User: The target is a DUF222 domain-containing protein from Nocardia, possibly a single domain of it: MALDITAELITSDITPEYARYFPTNQGGHWLLSWLPEIPLTREQAINGMVLDETLSDPHLTDTATAMELAAHRARTLGTTLAAVVIRLSIRILEREAPEPPTPIPPPMTPSQPPEPIPTP

The starting design is an antibody Fv: VH: QVQLQESGPGLVKPSETLSLTCTVSGFSVSRANLSWIRQPPGKGLEWIGYINYIGRTYFHSPLKSRVTISVDTSKNQFSLKLSSVTAADTAVYYCAKRGGFTPNKPGPRNSFAYWGQGTLVTVSS VL: DIQMTQSPSSLSASVGDRVTITCRASENVGFDFAWYQQKQGKAPKLLLYAIDFSVDGVPSRFSGSGSGTDYTLTISSLQPEDFATYFCQHSRNPPWTFGQGTKLEIK

Structure prediction before any mutation:
Amino acid sequence: MALDITAELITSDITPEYARYFPTNQGGHWLLSWLPEIPLTREQAINGMVLDETLSDPHLTDTATAMELAAHRARTLGTTLAAVVIRLSIRILEREAPEPPTPIPPPMTPSQPPEPIPTP
Amino acid sequence: QVQLQESGPGLVKPSETLSLTCTVSGFSVSRANLSWIRQPPGKGLEWIGYINYIGRTYFHSPLKSRVTISVDTSKNQFSLKLSSVTAADTAVYYCAKRGGFTPNKPGPRNSFAYWGQGTLVTVSS
Amino acid sequence: DIQMTQSPSSLSASVGDRVTITCRASENVGFDFAWYQQKQGKAPKLLLYAIDFSVDGVPSRFSGSGSGTDYTLTISSLQPEDFATYFCQHSRNPPWTFGQGTKLEIK
């Protein structure tokens, strides 16, 4: 999972949430698609996007370390992890089901190279 | 390619149950958030409700007590039942799906990219 | 429930005109906002989502703008195929409501 960060848009390769830049006479601000009410700095918008990716990945949400970092990122946005979880879980449940994992190739013998796995 | 098509009776008697089926292709009903939307003749669009990929439903409040949405995964179909119908339920009924996720592109959160052709259901004695 | 109010309800215009349709939400809907086109006897067709992102195949003369509660669809140079009814829609929280529609007619 990774963010694509440009001057005007931050997007994700795993979730449909994004952040957009809005210029103003005083230099502008960022807004998150899931938290559009709060004007943010670029760093705060990045933190909000990382929060969404973290909470969208069930493997990460099982670790105490990931959840402690998520709580810290929520505080940088001026909110709590509990409030973020409530807001994002509704949005996550309205997404399509996650892509099933690519099948693992069978174990190889030492003398045979693996075959390429077709991409979907 | 994603396709949706509504089917069901075009005429329903008052007080009976309106029952429609949406047959889909190009995706599995078990993986998507799927909606029913209706439009009375000459009027606007009314979202009826959805079923999401884990089977949770949400319905527009005035209709909630009369609406059931369900899925048949083996036929790749989802269905609408609306009980106790009156003339006010006469409408074109659509099934609809939002656009899929594209990596590194803003998502169309519950914006309906795919619609069936619609089926008119008339409630009349 | 969030109400969506479109203005005007109907509009007469000529080919080549610049047309503006507005939509007001009763609450902040942020980027959870879309525009649809519906021609007589057809299903609605999604034009723009997330305020101003175009569906593939939508002509560049269609543009969206707005934020919070006030949103605008603009057609920069009206073509004969653009005569239709236009709907706004929010997707902030269920129920996902539509505006009442704006019928765009040839003058």

How does it sit on the target?

Model: All structures and binding changes here are computational predictions, not observations. Numbering is sequential along each chain, and residues without a chain label are the target's.

The heavy-chain CDR-H3 loop lies along L9 to Y18, while all three heavy-chain loops meet the stretch from E94 to E99. Light-chain F31 rests in a largely hydrophobic patch, and nearby light-chain residues form salt bridges with R20, E37 and R91. This design is the first reference, meaning the best so far.

User: What happens with heavy-chain N33T and P106L?

Model: The asparagine grazes E94, and the proline rests against L9, T11 and Y18. The design ranks far lower, with no reliable pose. Losing proline may loosen CDR-H3, though either mutation could be responsible.

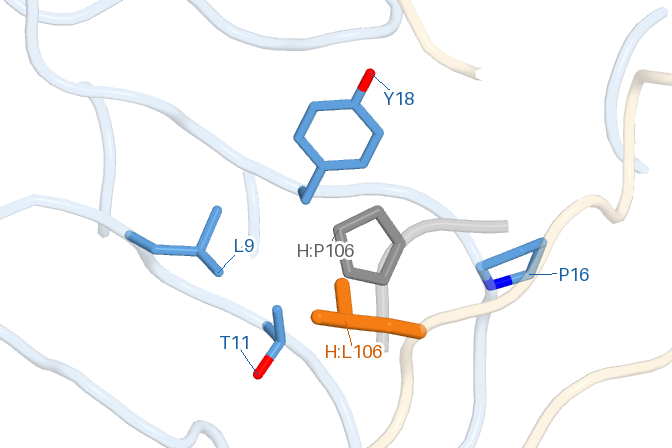
Heavy-chain P106L is overlaid on the reference pose near L9, T11 and Y18, with the old side chain gray, the new one orange and target residues blue. The close-ups each come from a single predicted structure, whose polar contacts are dashed; the description keeps to bonds found in a majority of the models.

User: And heavy-chain A32K with light-chain F31Y?

Model: The alanine hardly reaches E96, while the phenylalanine contacts Y18, R20, F22, L31, L32, S33 and P36. Predicted affinity falls sharply, and the model cannot place the antibody confidently. A hydroxyl may suit that patch poorly, or lysine may crowd CDR-H1.

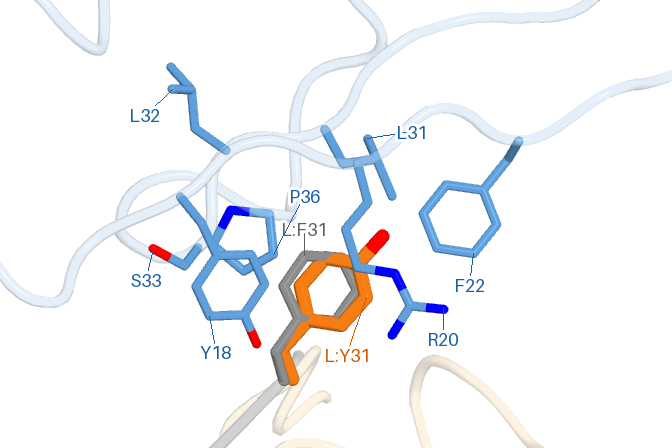
Light-chain F31Y is overlaid on the reference pose among Y18, R20, F22 and L31.

User: What about heavy-chain N104T and light-chain R92M?

Model: The asparagine touches D13 and hydrogen-bonds to S12, backbone to backbone. The arginine contacts P36 and pairs with E37, close to the like-charged R87 and R91. This design is much less likely to bind, by the model. Threonine only brushes D4, L9 and T11, and methionine E94. New contacts elsewhere, including heavy-chain R109 with E17, apparently cannot replace those lost.

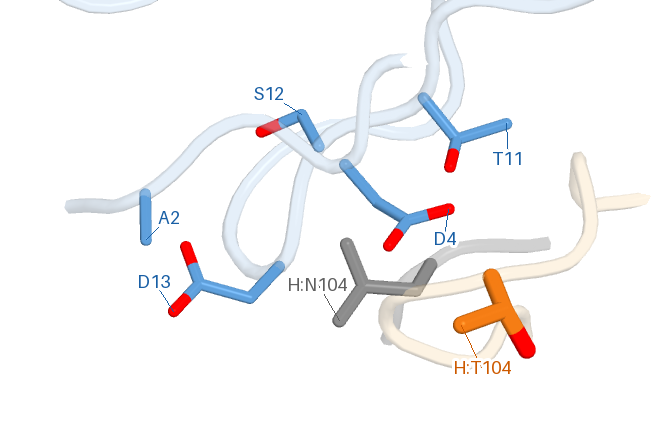
Heavy-chain N104T is shown with D4, T11, S12 and D13.

User: How do light-chain G30N and D32N fare?

Model: The glycine grazes P36, and the aspartate forms a salt bridge with R91. The pair is predicted to impair binding severely, leaving no dependable pose. Removing the charge opposite R91 is a plausible cause, as is losing glycine's flexibility.

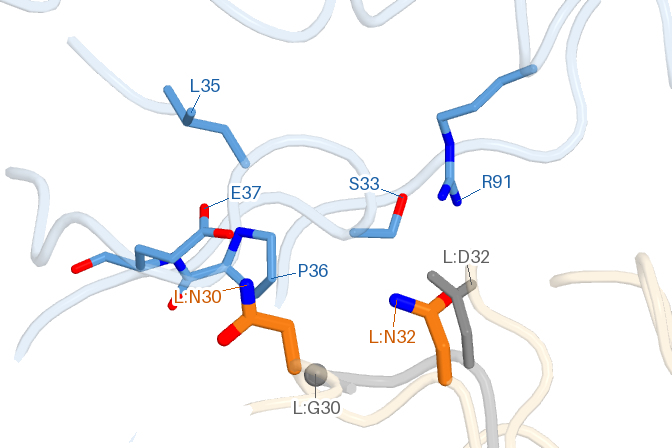
Light-chain G30N and D32N are overlaid on the reference pose near P36, E37 and R91.

User: And heavy-chain N110R with light-chain F31Y?

Model: The asparagine hydrogen-bonds to E94, and the phenylalanine occupies the patch around Y18 and F22. Predicted affinity decreases greatly, and the placement is uncertain. The recurring tyrosine is suspect, but a bulky arginine could also disturb the E94 contact.

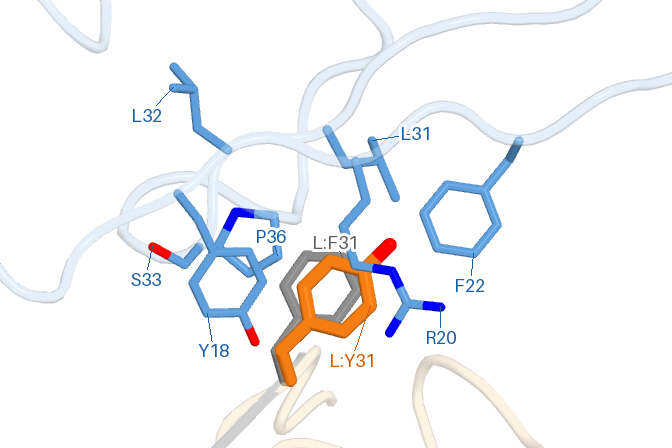
Light-chain F31Y is superimposed on the reference pose beside Y18, F22, S33 and P36.

User: What of heavy-chain F101S and light-chain F31N?

Model: The heavy-chain ring covers D13, I14, T15 and P16, and the light-chain ring sits against Y18 and F22. The design ranks far lower and has no trustworthy pose. Small polar side chains probably give up packing at both sites.

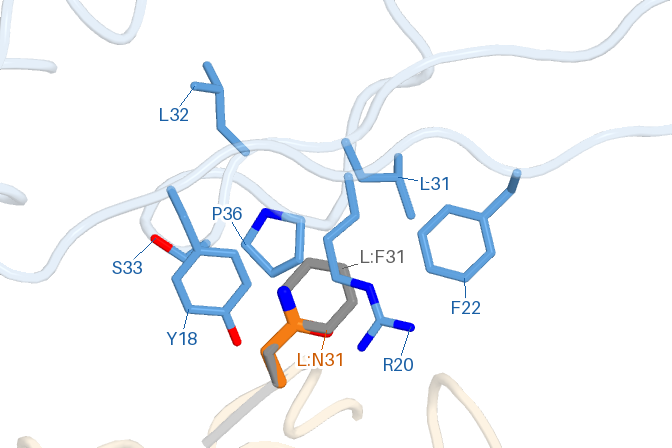
Light-chain F31N is overlaid on the reference pose near Y18, F22 and L31.

User: And light-chain F31W with R92N?

Model: The phenylalanine fills the F22 patch, while the arginine meets P36 and E37. Predicted affinity falls steeply, with no clear pose. Tryptophan may be too large, or the E37 salt bridge may be missed.

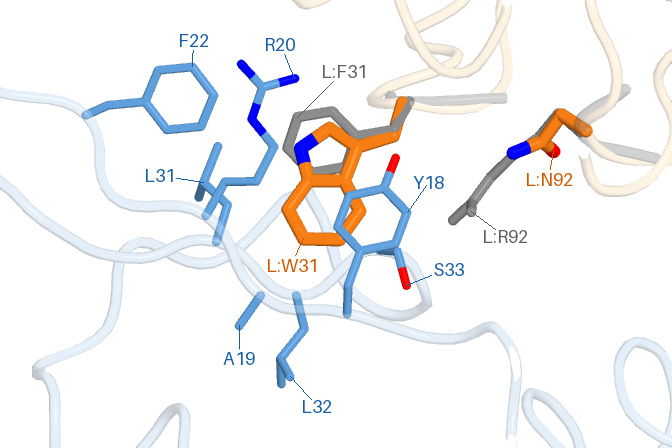
Light-chain F31W and R92N are overlaid on the reference pose, with Y18, R20 and F22 drawn.

User: What about heavy-chain N33E and light-chain F31E?

Model: The asparagine skims E94, and the phenylalanine lies against Y18, F22 and their neighbours. By the model, binding is far less likely, and no convincing pose emerges. Charge in a hydrophobic patch is probably costly, and the heavy-chain glutamate may repel E94. The starting design remains the reference.

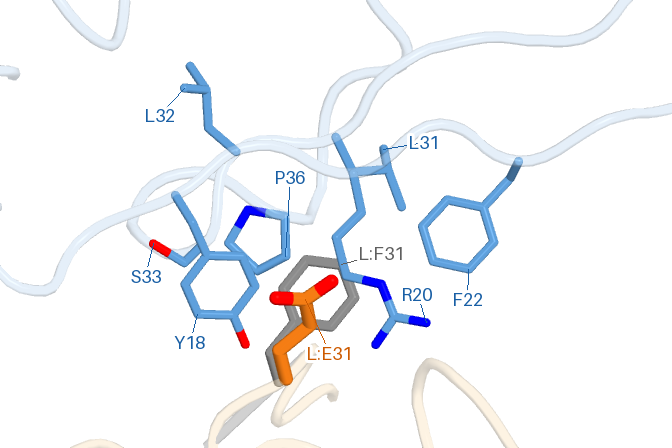
Light-chain F31E is overlaid on the reference pose among Y18, R20, F22 and L32.

User: How do heavy-chain I54L and F101Y fare?

Model: The isoleucine grazes L93, and the phenylalanine covers D13 to P16. Predicted affinity rises, making this the new reference. Leucine still only brushes L93, whereas tyrosine keeps the packing and hydrogen-bonds to the backbone of S12, I14 and T15. Those bonds may help, though the mutations are not separated, and heavy-chain R109 also gains a salt bridge with E17.

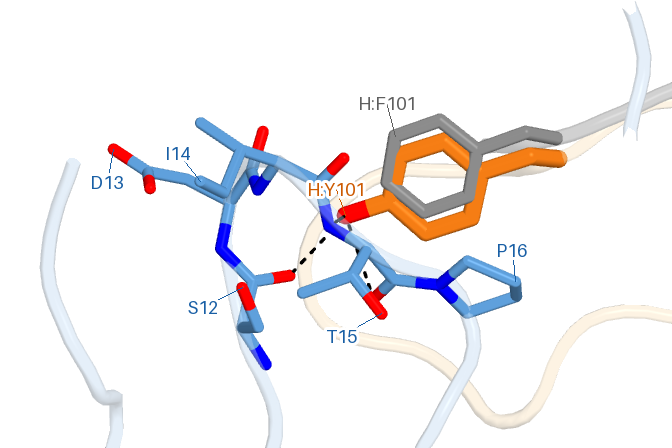
Heavy-chain F101Y is shown against S12 to P16.

User: And heavy-chain R109K with light-chain F31M?

Model: The arginine touches P16 and pairs with E17, but lies near the positive R91. The phenylalanine contacts Y18, R20, F22, L31 and S33. The pair is predicted to improve binding, and both mutations join the reference. Lysine keeps P16 while losing the E17 bridge and, in this pose, the closeness to R91. Methionine retains the ring's contacts, perhaps because it is nonpolar and flexible enough to fit the patch. Either could account for the gain.

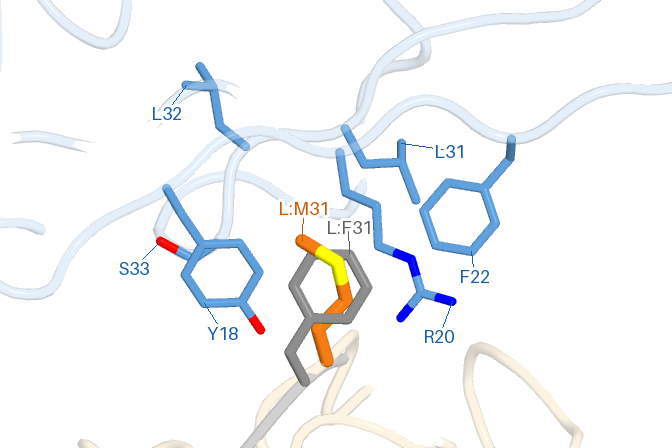
Light-chain F31M is shown among Y18, R20, F22, L31 and S33.

User: What happens with heavy-chain R98E and Y101F?

Model: The arginine now only skims E94 and E96. The tyrosine lies on I14 to P16, bonding to the backbone of I14 and T15. The design ranks higher and becomes the reference. The restored phenylalanine covers D13 to P16, so the hydroxyl seems dispensable. Glutamate sits near the like-charged E96, which does not explain the gain. New contacts elsewhere may contribute: heavy-chain N33 with E96, and heavy-chain N104 and P106 with T11.

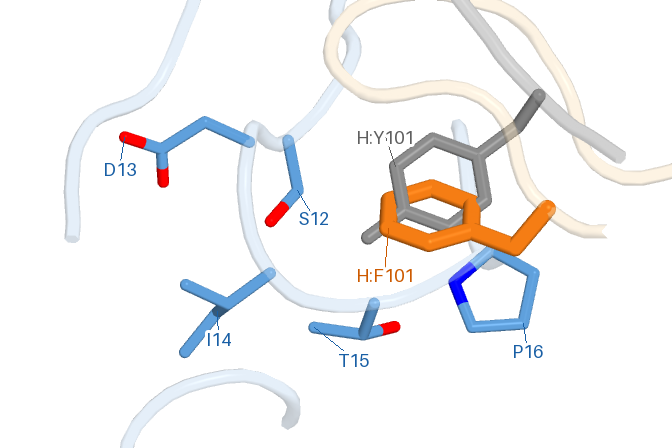
Heavy-chain Y101F is shown beside S12 to P16.

User: What about heavy-chain N33S and Y53R?

Model: The asparagine now hydrogen-bonds to the E94 backbone and both bonds to and rests against E96. The tyrosine lies along R95, E96 and A97. Predicted affinity decreases, so the reference stays. Serine bonds to E94, and arginine to the backbone of I92 and R95. These bonds probably fail to offset the lost packing and a lost salt bridge between heavy-chain K109 and the target's E94.

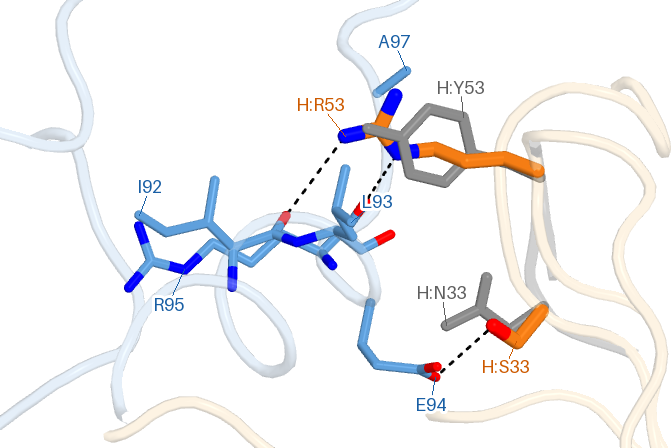
Heavy-chain Y53R and N33S are shown near I92, E94, R95 and A97, with the reference overlaid on the new pose.

User: And heavy-chain N33S with N104R?

Model: Heavy-chain N33 engages E94 and E96, while heavy-chain N104 touches D13 and bonds through its backbone to T11 and S12. The design ranks lower and is not kept. Arginine preserves those backbone bonds and adds a salt bridge with D4, but serine hardly reaches E94. Its presence in both this design and the previous one suggests, without proving, that serine is the liability.

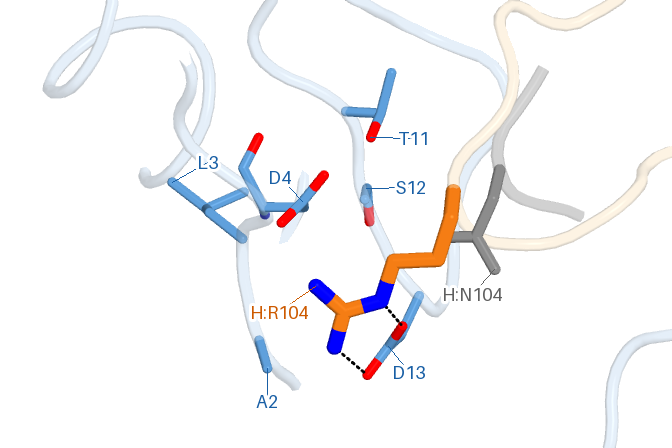
Heavy-chain N104R is shown with D4, T11, S12 and D13.

User: How do heavy-chain G99A and F101Q fare?

Model: The glycine grazes E96, and the phenylalanine spans D13 to P16. Predicted affinity falls sharply, leaving the reference unchanged. Alanine still just brushes E96, glutamine keeps only P16, and heavy-chain N33 loses its hold on E96. The missing ring is a likely cause, although alanine may also distort the loop.

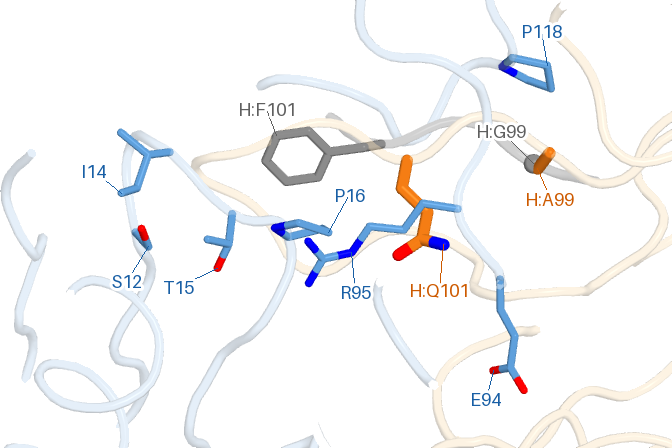
Heavy-chain F101Q and G99A are shown with I14, T15, P16 and E94.

User: Which design is best overall?

Model: The best carries heavy-chain I54L, R98E and R109K with light-chain F31M. It ranks far higher than the start, and its predicted interface is confident: VH: QVQLQESGPGLVKPSETLSLTCTVSGFSVSRANLSWIRQPPGKGLEWIGYINYLGRTYFHSPLKSRVTISVDTSKNQFSLKLSSVTAADTAVYYCAKEGGFTPNKPGPKNSFAYWGQGTLVTVSS VL: DIQMTQSPSSLSASVGDRVTITCRASENVGMDFAWYQQKQGKAPKLLLYAIDFSVDGVPSRFSGSGSGTDYTLTISSLQPEDFATYFCQHSRNPPWTFGQGTKLEIK

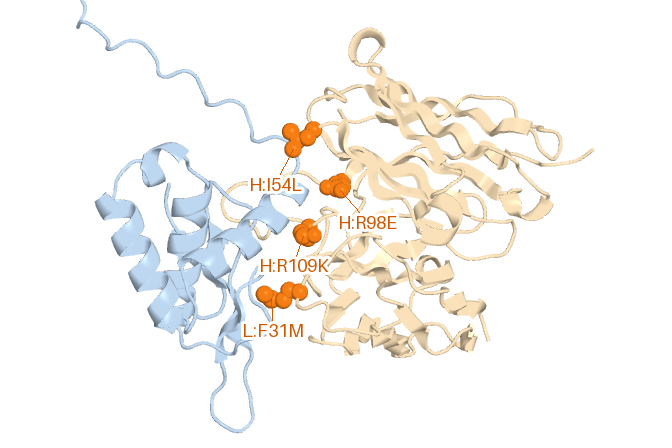
The whole final complex shows the target in pale blue and the binder in pale orange, with side chains that differ from the start as orange spheres.

User: What does this target want from a binder?

Model: The predictions favor an aromatic ring at heavy-chain 101 over D13 to P16, and a nonpolar methionine or phenylalanine at light-chain 31 against Y18, F22 and L31. They also favor keeping CDR-H3's fit, with heavy-chain P106 packed on the target and heavy-chain N104 and G107 bonded to its backbone.

Along E94 to A97, the best model uses heavy-chain N33 and N110 for hydrogen bonds, heavy-chain Y53 for packing, and heavy-chain K97 and K109 for salt bridges. Light-chain D32, D52 and R92 complement the target's R91, R20 and E37, respectively.

Designs rank lower with polar, charged or larger aromatic residues at light-chain 31, nonaromatic polar residues at heavy-chain 101, replacements for heavy-chain N33, or neutral residues at light-chain 32 or 92. Because every mutation comes paired with another, each of these preferences remains an inference.